Mutations in a nanobody directed at an RsaL-like protein

The target is a bacterial RsaL-like HTH domain-containing protein.

Target sequence: MGKSMGGKSPKLICRTGQEARELRHKFGLNQVDFWGQIEVTQSGGSRYESGRRMPDQVTLLLHLAYGTERQANMLLAHLRQREE

Starting nanobody, numbered sequentially: QVQLQESGGGSVQAGGSLRLSCVASGSISRIIRMDWYRQAPGKQRELVAGITLLGSAKYGDFVKGRFTISRDNAKNTVYLQMDSLKPEDTAVYYCAALRIGVDSPGESYWGHGTQVTVSS

Modelled complex:
Amino acid sequence: MGKSMGGKSPKLICRTGQEARELRHKFGLNQVDFWGQIEVTQSGGSRYESGRRMPDQVTLLLHLAYGTERQANMLLAHLRQREE
Amino acid sequence: QVQLQESGGGSVQAGGSLRLSCVASGSISRIIRMDWYRQAPGKQRELVAGITLLGSAKYGDFVKGRFTISRDNAKNTVYLQMDSLKPEDTAVYYCAALRIGVDSPGESYWGHGTQVTVSS
Repeated sequence: MGKSMGGKSPKLICRTGQEARELRHKFGLNQVDFWGQIEVTQSGGSRYESGRRMPDQVTLLLHLAYGTERQANMLLAHLRQREE
Repeated sequence: QVQLQESGGGSVQAGGSLRLSCVASGSISRIIRMDWYRQAPGKQRELVAGITLLGSAKYGDFVKGRFTISRDNAKNTVYLQMDSLKPEDTAVYYCAALRIGVDSPGESYWGHGTQVTVSS
């Protein structure tokens, strides 16, 4: 009797630092506020925006913090492996 | 849906002060920024000040230290303290909020505005 697997993984809202920079500008946030929401320093966020690859954990946190309610809830459900 | 209600406008002589308030109600979770804009007759609406969820403030160039934006998260209220008022500050002042919605990555909400009149 295996666990029921969740559905397909939700597409993440920011897969690159450039996409994160674009989202930050859309919201009119400085780097301290934008990255600070997910506990990334301003300098760390600046490096991501300039091309350093974002760890998977950072991409997930951006999705939860800045995704629409539906997007965030879908990712949360996926991570908890719940069938909805 | 977010409702924004401004108050505190009125008439004042040049050099005077006013404090505007904007109370947010309704679906106020996920508001990430609140702003004050103003629009004088015949002019385009312009940013006066904005404040983020974490408290960072920004100001339009014309403010030059005369105005201060602040927030009280417990009351869901943003304030604009306006000092050293000049006749050119005469305008309707609007509160605005940017919110992340259920299916929309950015929704803007606007109050009805409050009149500020500065006479010489």

All structures and effects described here are computational predictions, and none has been confirmed by experiment.

Round 1. The starting nanobody receives L54R+V102E. In CDR2, L54 rests against target D33; in CDR3, the V102 backbone hydrogen-bonds to target T68, E69 and R70. Predicted binding is much higher, and this variant becomes the baseline. R54 spans target D33, G36 and Q37, E102 keeps the backbone bonds, and binder R30 gains a salt bridge to target E69. A long cationic side chain plausibly suits the acidic D33, although neither mutation is tested alone.

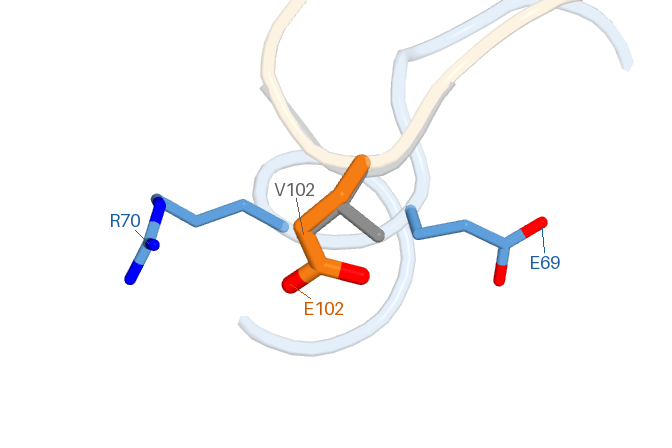
V102E beside target E69 and R70, with the old side chain gray, the new one orange and target residues blue. Throughout, dashed lines are the polar contacts of just the one model drawn; the description keeps to bonds found in a majority of the models.

Round 2. R54G+L98N alters that arginine and a CDR3 leucine lying against target F27. Engagement with the target likely fades, so the baseline stays. G54 only grazes target D33 and N98 has no stable contact, suggesting a cost from lost packing at either site or both.

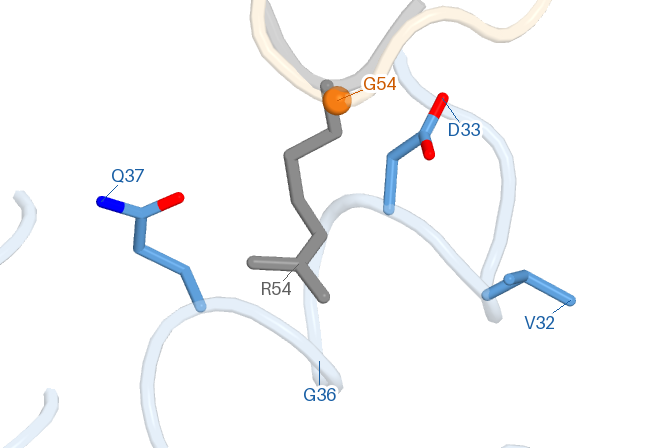
R54G with target V32, D33, G36 and Q37.

Round 3. R33H+L98H changes two binder residues at target F27: R33 in CDR1 bonds to its backbone, and L98 packs against it. The predicted strength of binding shrinks. H33 preserves the hydrogen bond while H98 loses steady contact, which points tentatively to the missing leucine.

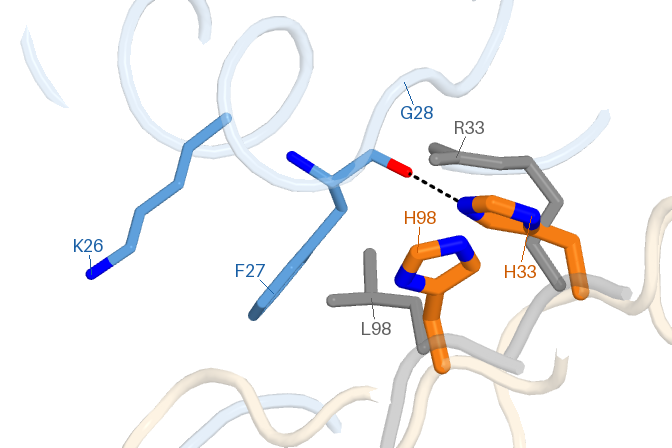
R33H+L98H with target K26, F27 and G28.

Round 4. L53D+E102Q is built from the baseline, where L53 in CDR2 skims target Q37 and E102 binds through its backbone. The variant is predicted to be neither stronger nor weaker and is not kept. D53 makes no lasting contact, and Q102 retains the backbone bonds. Binder R54 gains a hydrogen bond to target Q37, while binder T52 loses packing against target D33. The charge at 102 appears dispensable.

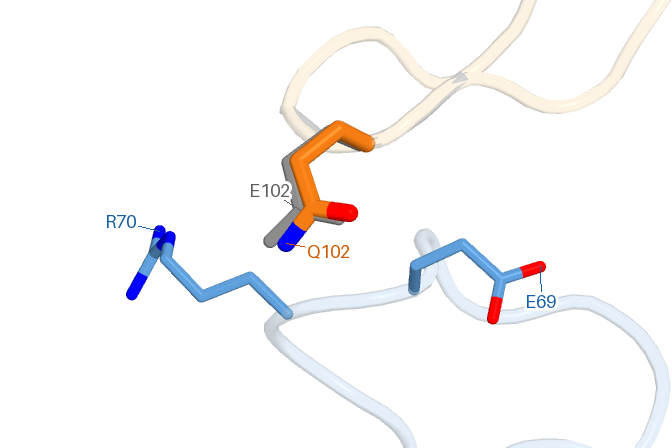
E102Q with target E69 and R70.

Round 5. R33F+R54Y puts aromatic rings in place of the arginines that meet the target's F27 backbone and its D33, G36 and Q37 patch. Modelling suggests that the binder loses much of its affinity. No reliable complex emerges, so any role for the lost positive charges or added ring bulk is conjecture.

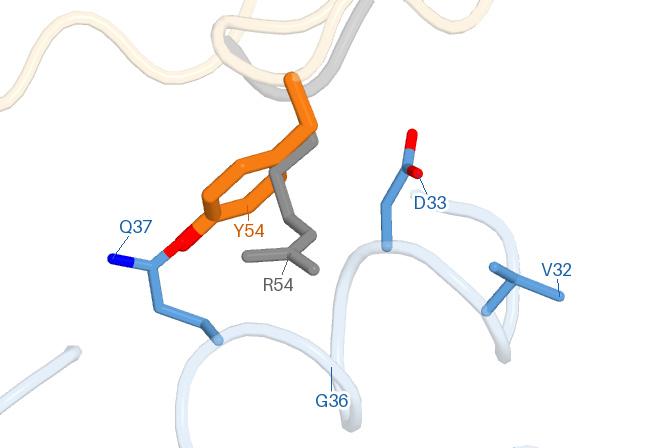
R54Y, laid onto the baseline's pose, with target V32, D33, G36 and Q37.

Round 6. R33E+T52N reverses the charge beside the target's F27 backbone and replaces a CDR2 threonine that touches target L29 and hydrogen-bonds to target D33. Computed binding is much lower. The binder's placement is uncertain; glutamate cannot donate a hydrogen bond as arginine does, which may contribute.

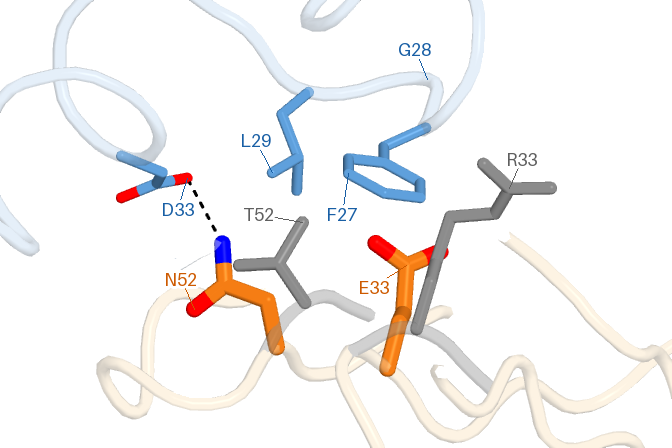
R33E+T52N with target F27, G28, L29 and D33.

Round 7. T52Y+D103Y changes the same threonine and the CDR3 aspartate that forms a salt bridge with target R70. Engagement likely fades sharply. Y52 still touches target L29 and D33, but hydrogen-bonds to the G28 backbone instead of D33. Y103 meets target R70 without a salt bridge. Either lost polar interaction could matter, and this round cannot separate them.

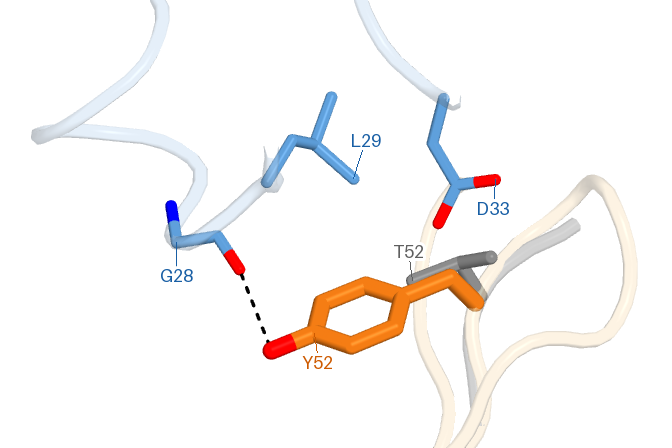
T52Y with target G28, L29 and D33.

Round 8. R30S+L98D replaces the leucine on target F27 and a CDR1 arginine that bonds to the target's A65 and G67 backbones and pairs with its E69. Predicted binding strength shrinks greatly. The new contacts cannot be assigned, but serine is probably too short for arginine's network, and aspartate is an unlikely partner for a phenyl ring.

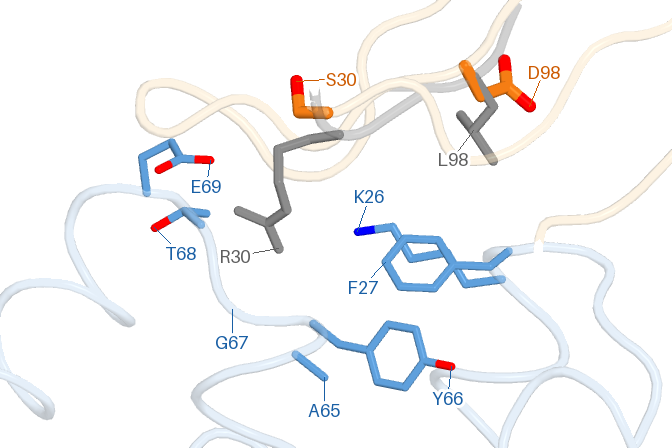
R30S+L98D, laid onto the baseline's pose, with target F27, A65, G67 and E69.

Round 9. R33W+T52R is built from the baseline, enlarging the residues that bond to the target's F27 backbone and to its D33. It is predicted to be the weaker binder. W33 keeps the backbone bond, but R52 contacts only target L29. Binder I32 and L53 gain packing on target L29 and Q37, respectively, apparently too little to offset losses such as the D33 bond.

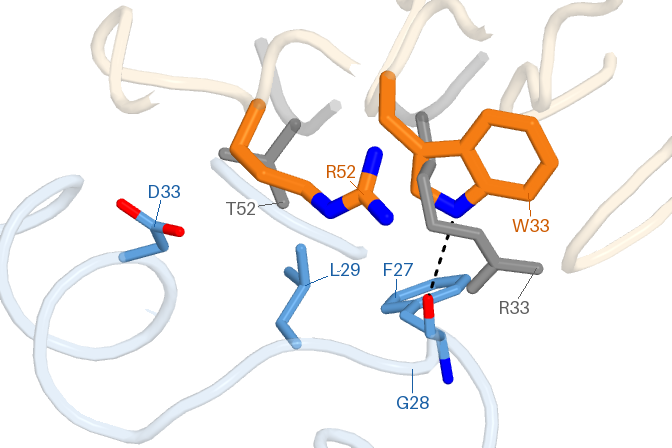
R33W+T52R with target F27, G28, L29 and D33.

Round 10. I32S+G101R changes a CDR1 isoleucine on target F27 and a CDR3 glycine whose backbone pairs with that of target E69. Modelling suggests a large loss of affinity. No dependable pose results; serine may give up hydrophobic contact, and arginine may crowd the backbone pairing.

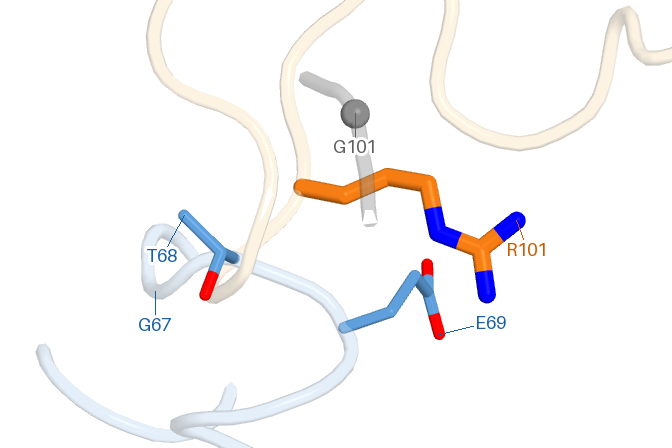
G101R, laid onto the baseline's pose, with target G67, T68 and E69.

Round 11. I32T+R33A shortens neighbouring CDR1 residues, one packed against target F27 and one bonded to its backbone. Expected binding is much lower. The geometry is unresolved, though weakening both holds on F27 together is a plausible cause.

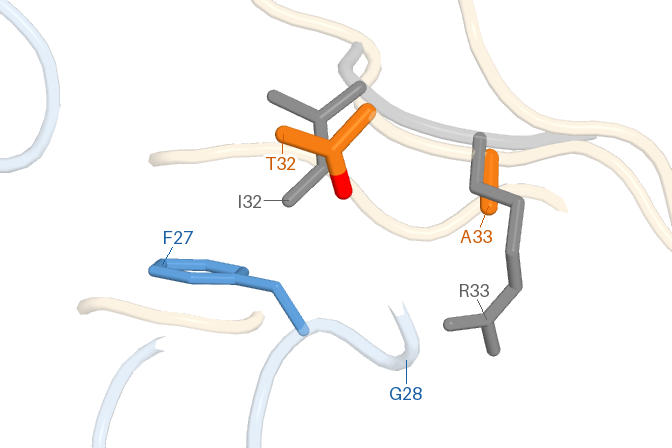
I32T+R33A with target F27 and G28.

Round 12. R33Q+S104R alters the arginine bonded to target F27 and a CDR3 serine at the edge of target T68. Engagement likely fades. Q33 only brushes target F27, G28 and L29, while R104 remains peripheral. The lost backbone bond may outweigh a new contact between binder P105 and target F27.

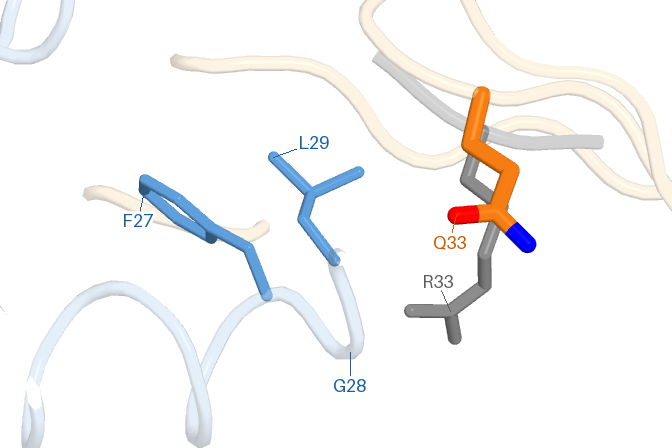
R33Q with target F27, G28 and L29.

Round 13. L53I+S56D changes the leucine near target Q37 and a CDR2 serine that hydrogen-bonds to target D33. Computed binding strength shrinks markedly. I53 remains as marginal as leucine, whereas D56 puts a negative charge against target D33. Repulsion in place of a hydrogen bond is the likeliest explanation.

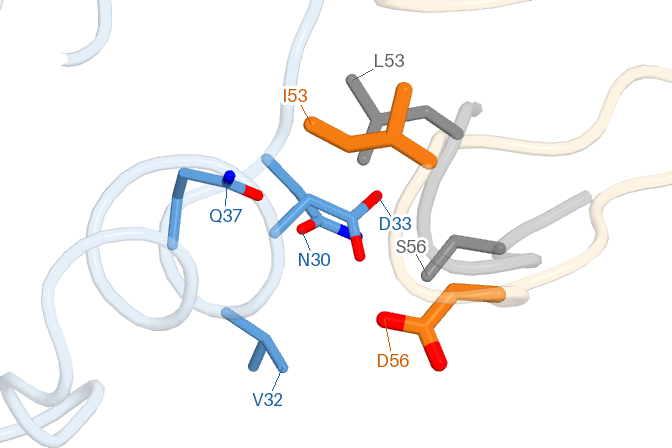
L53I+S56D with target N30, V32, D33 and Q37.

Round 14. T52M+I100F is built from the baseline, where T52 bonds to target D33 and I100 in CDR3 nestles against target F27 and Y66. It is predicted to be by far the weaker binder. The complex cannot be modelled with confidence. Methionine lacks threonine's hydroxyl, and a rigid ring may not fit where isoleucine does.

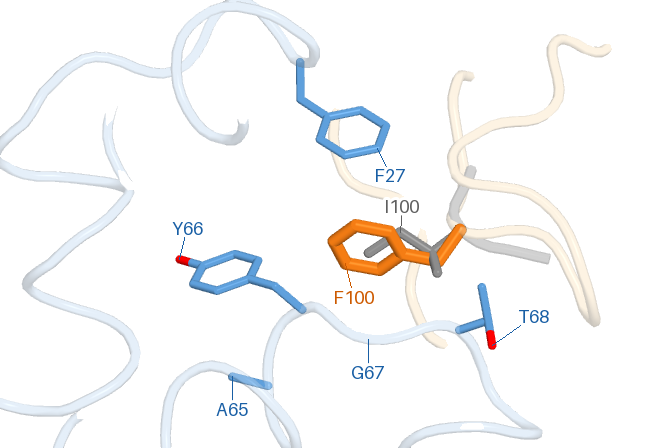
I100F with target F27, A65, Y66, G67 and T68.

Round 15. R54V+E102L makes two sites hydrophobic: the arginine across target D33, G36 and Q37, and the glutamate whose backbone binds target T68 to R70. Modelling suggests a steep fall in affinity. L102 keeps those bonds and adds packing, but V54 scarcely reaches the target. Binder R30 loses its salt bridge, and binder T52 loses its hydrogen bond to target D33 and contact with L29, although binder R33 gains a bond to target G28. A loosened CDR2 may account for part of the loss.

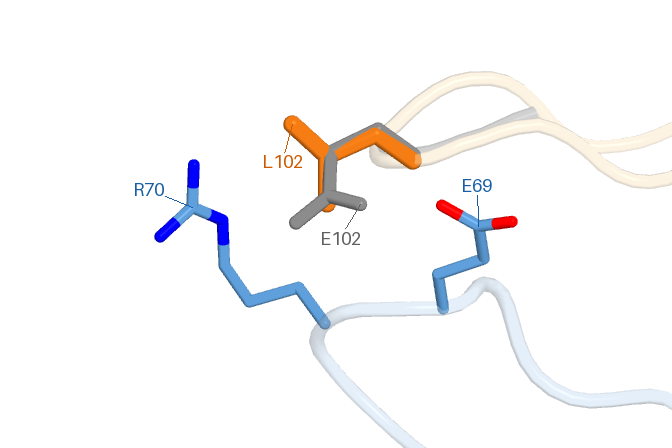
E102L with target E69 and R70.

Round 16. S56L+I100Y replaces the serine bonded to target D33 and the isoleucine against target F27 and Y66. Predicted binding is much lower. No trustworthy arrangement is found. As in round 14, removing a hydrogen-bond partner of D33 coincides with an aromatic residue at 100, and either could be responsible.

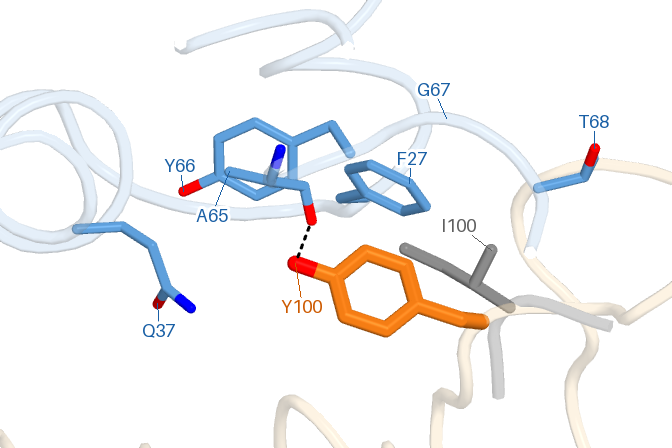
I100Y with target F27, Q37, Y66 and neighbouring residues.

Round 17. D103Y+P105I changes the aspartate paired with target R70 and a CDR3 proline touching target K26 and T68. Engagement likely remains steady, and the baseline is unchanged. Y103 keeps only packing with target R70, I105 adds target F27, and binder E102 loses its backbone bond to target E69. Unless I105 compensates, the salt bridge seems expendable, making T52Y the stronger suspect in round 7.

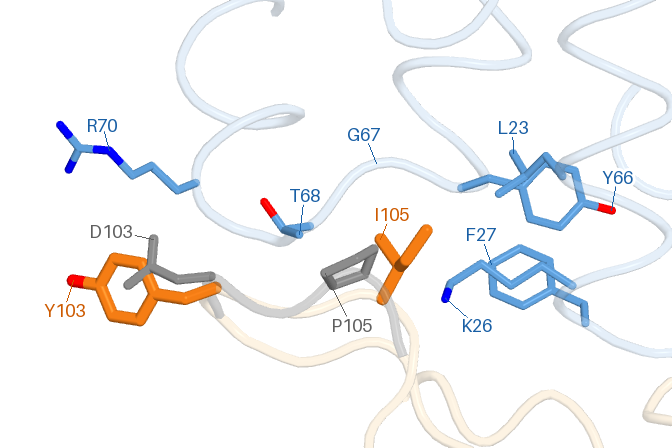
D103Y+P105I with target K26, F27, T68 and R70.

Round 18. I100N+P105Q introduces amides where isoleucine meets target F27 and Y66 and proline meets target K26 and T68. Expected binding strength shrinks severely. The pose is too uncertain to interpret, but polar side chains probably serve this aromatic patch poorly.

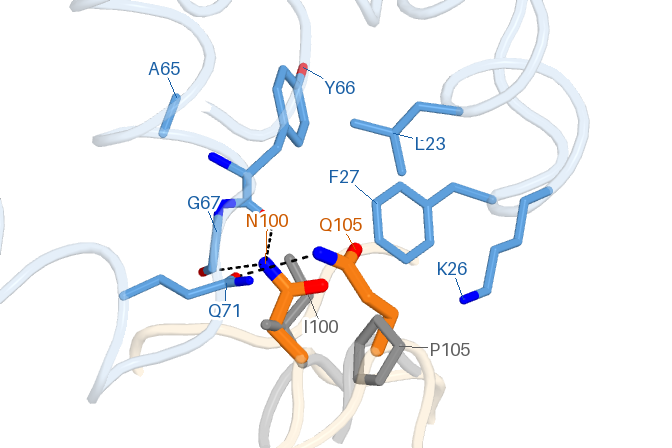
I100N+P105Q with target K26, F27, Y66 and neighbouring residues.

Round 19. T52N+L53F is built from the baseline, where T52 contacts target L29 and D33 and L53 hardly reaches target Q37. It is predicted to be the stronger binder and becomes the baseline. N52 preserves threonine's packing and hydrogen bond, F53 lies against target L29, Q37 and Y66, and binder R54 gains a hydrogen bond to Q37. The ring plausibly covers underused surface, though the mutations are not separated. Asparagine's acceptance here also casts suspicion on R33E in round 6.

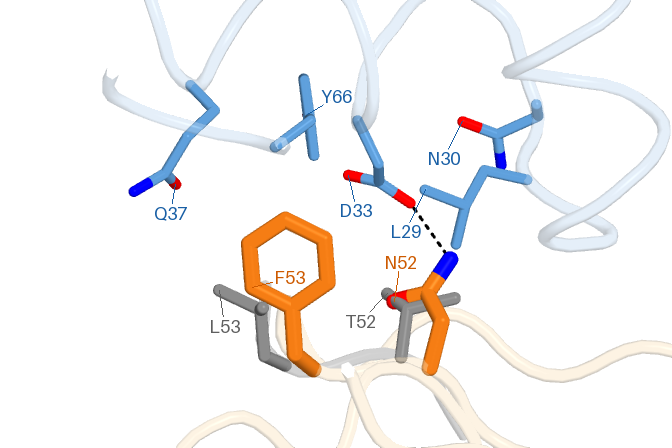
T52N+L53F with target L29, N30, D33, Q37 and Y66.

The best design overall carries T52N+L53F+R54 in CDR2 and E102 in CDR3, that is, T52N+L53F+L54R+V102E relative to the start. It is predicted to bind far better than the starting nanobody, and its interface is modelled with moderate confidence.

Final sequence: QVQLQESGGGSVQAGGSLRLSCVASGSISRIIRMDWYRQAPGKQRELVAGINFRGSAKYGDFVKGRFTISRDNAKNTVYLQMDSLKPEDTAVYYCAALRIGEDSPGESYWGHGTQVTVSS

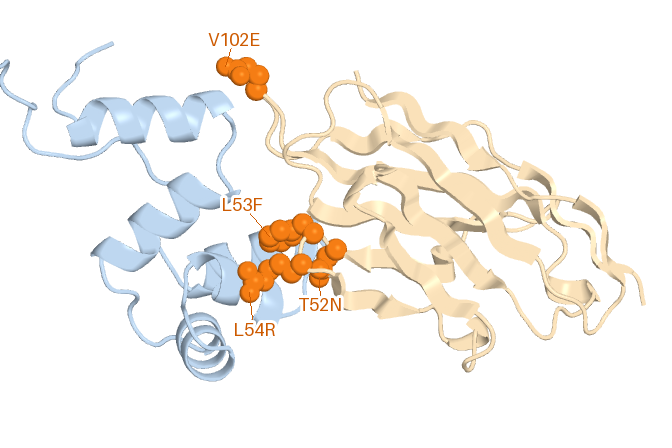
The final complex, with the target pale blue, the binder pale orange and side chains that differ from the start as orange spheres.

The predictions favor hydrophobic cover for target F27, L29 and Y66, supplied by aliphatic I32, L98 and I100 and aromatic F53 on the binder. Around target D33, they favor compact hydrogen-bond donors at binder positions 52 (threonine or asparagine) and 56 (serine), with arginine at 54, which forms a salt bridge to D33 in the final model. Binder R30 and R33 hold the target backbone, while G101 and residue 102 bind the stretch from target T68 to R70 through their own backbones; glutamate or glutamine appears to serve at 102. Positions 103 and 105 seem more permissive. Because mutations come in pairs, these assignments are inferences. The predictions disfavor designs with an acid at 33 or 56, bulky residues at 52, short ones at 54, polar ones at 32, 98 or 100, or an aromatic ring at 100.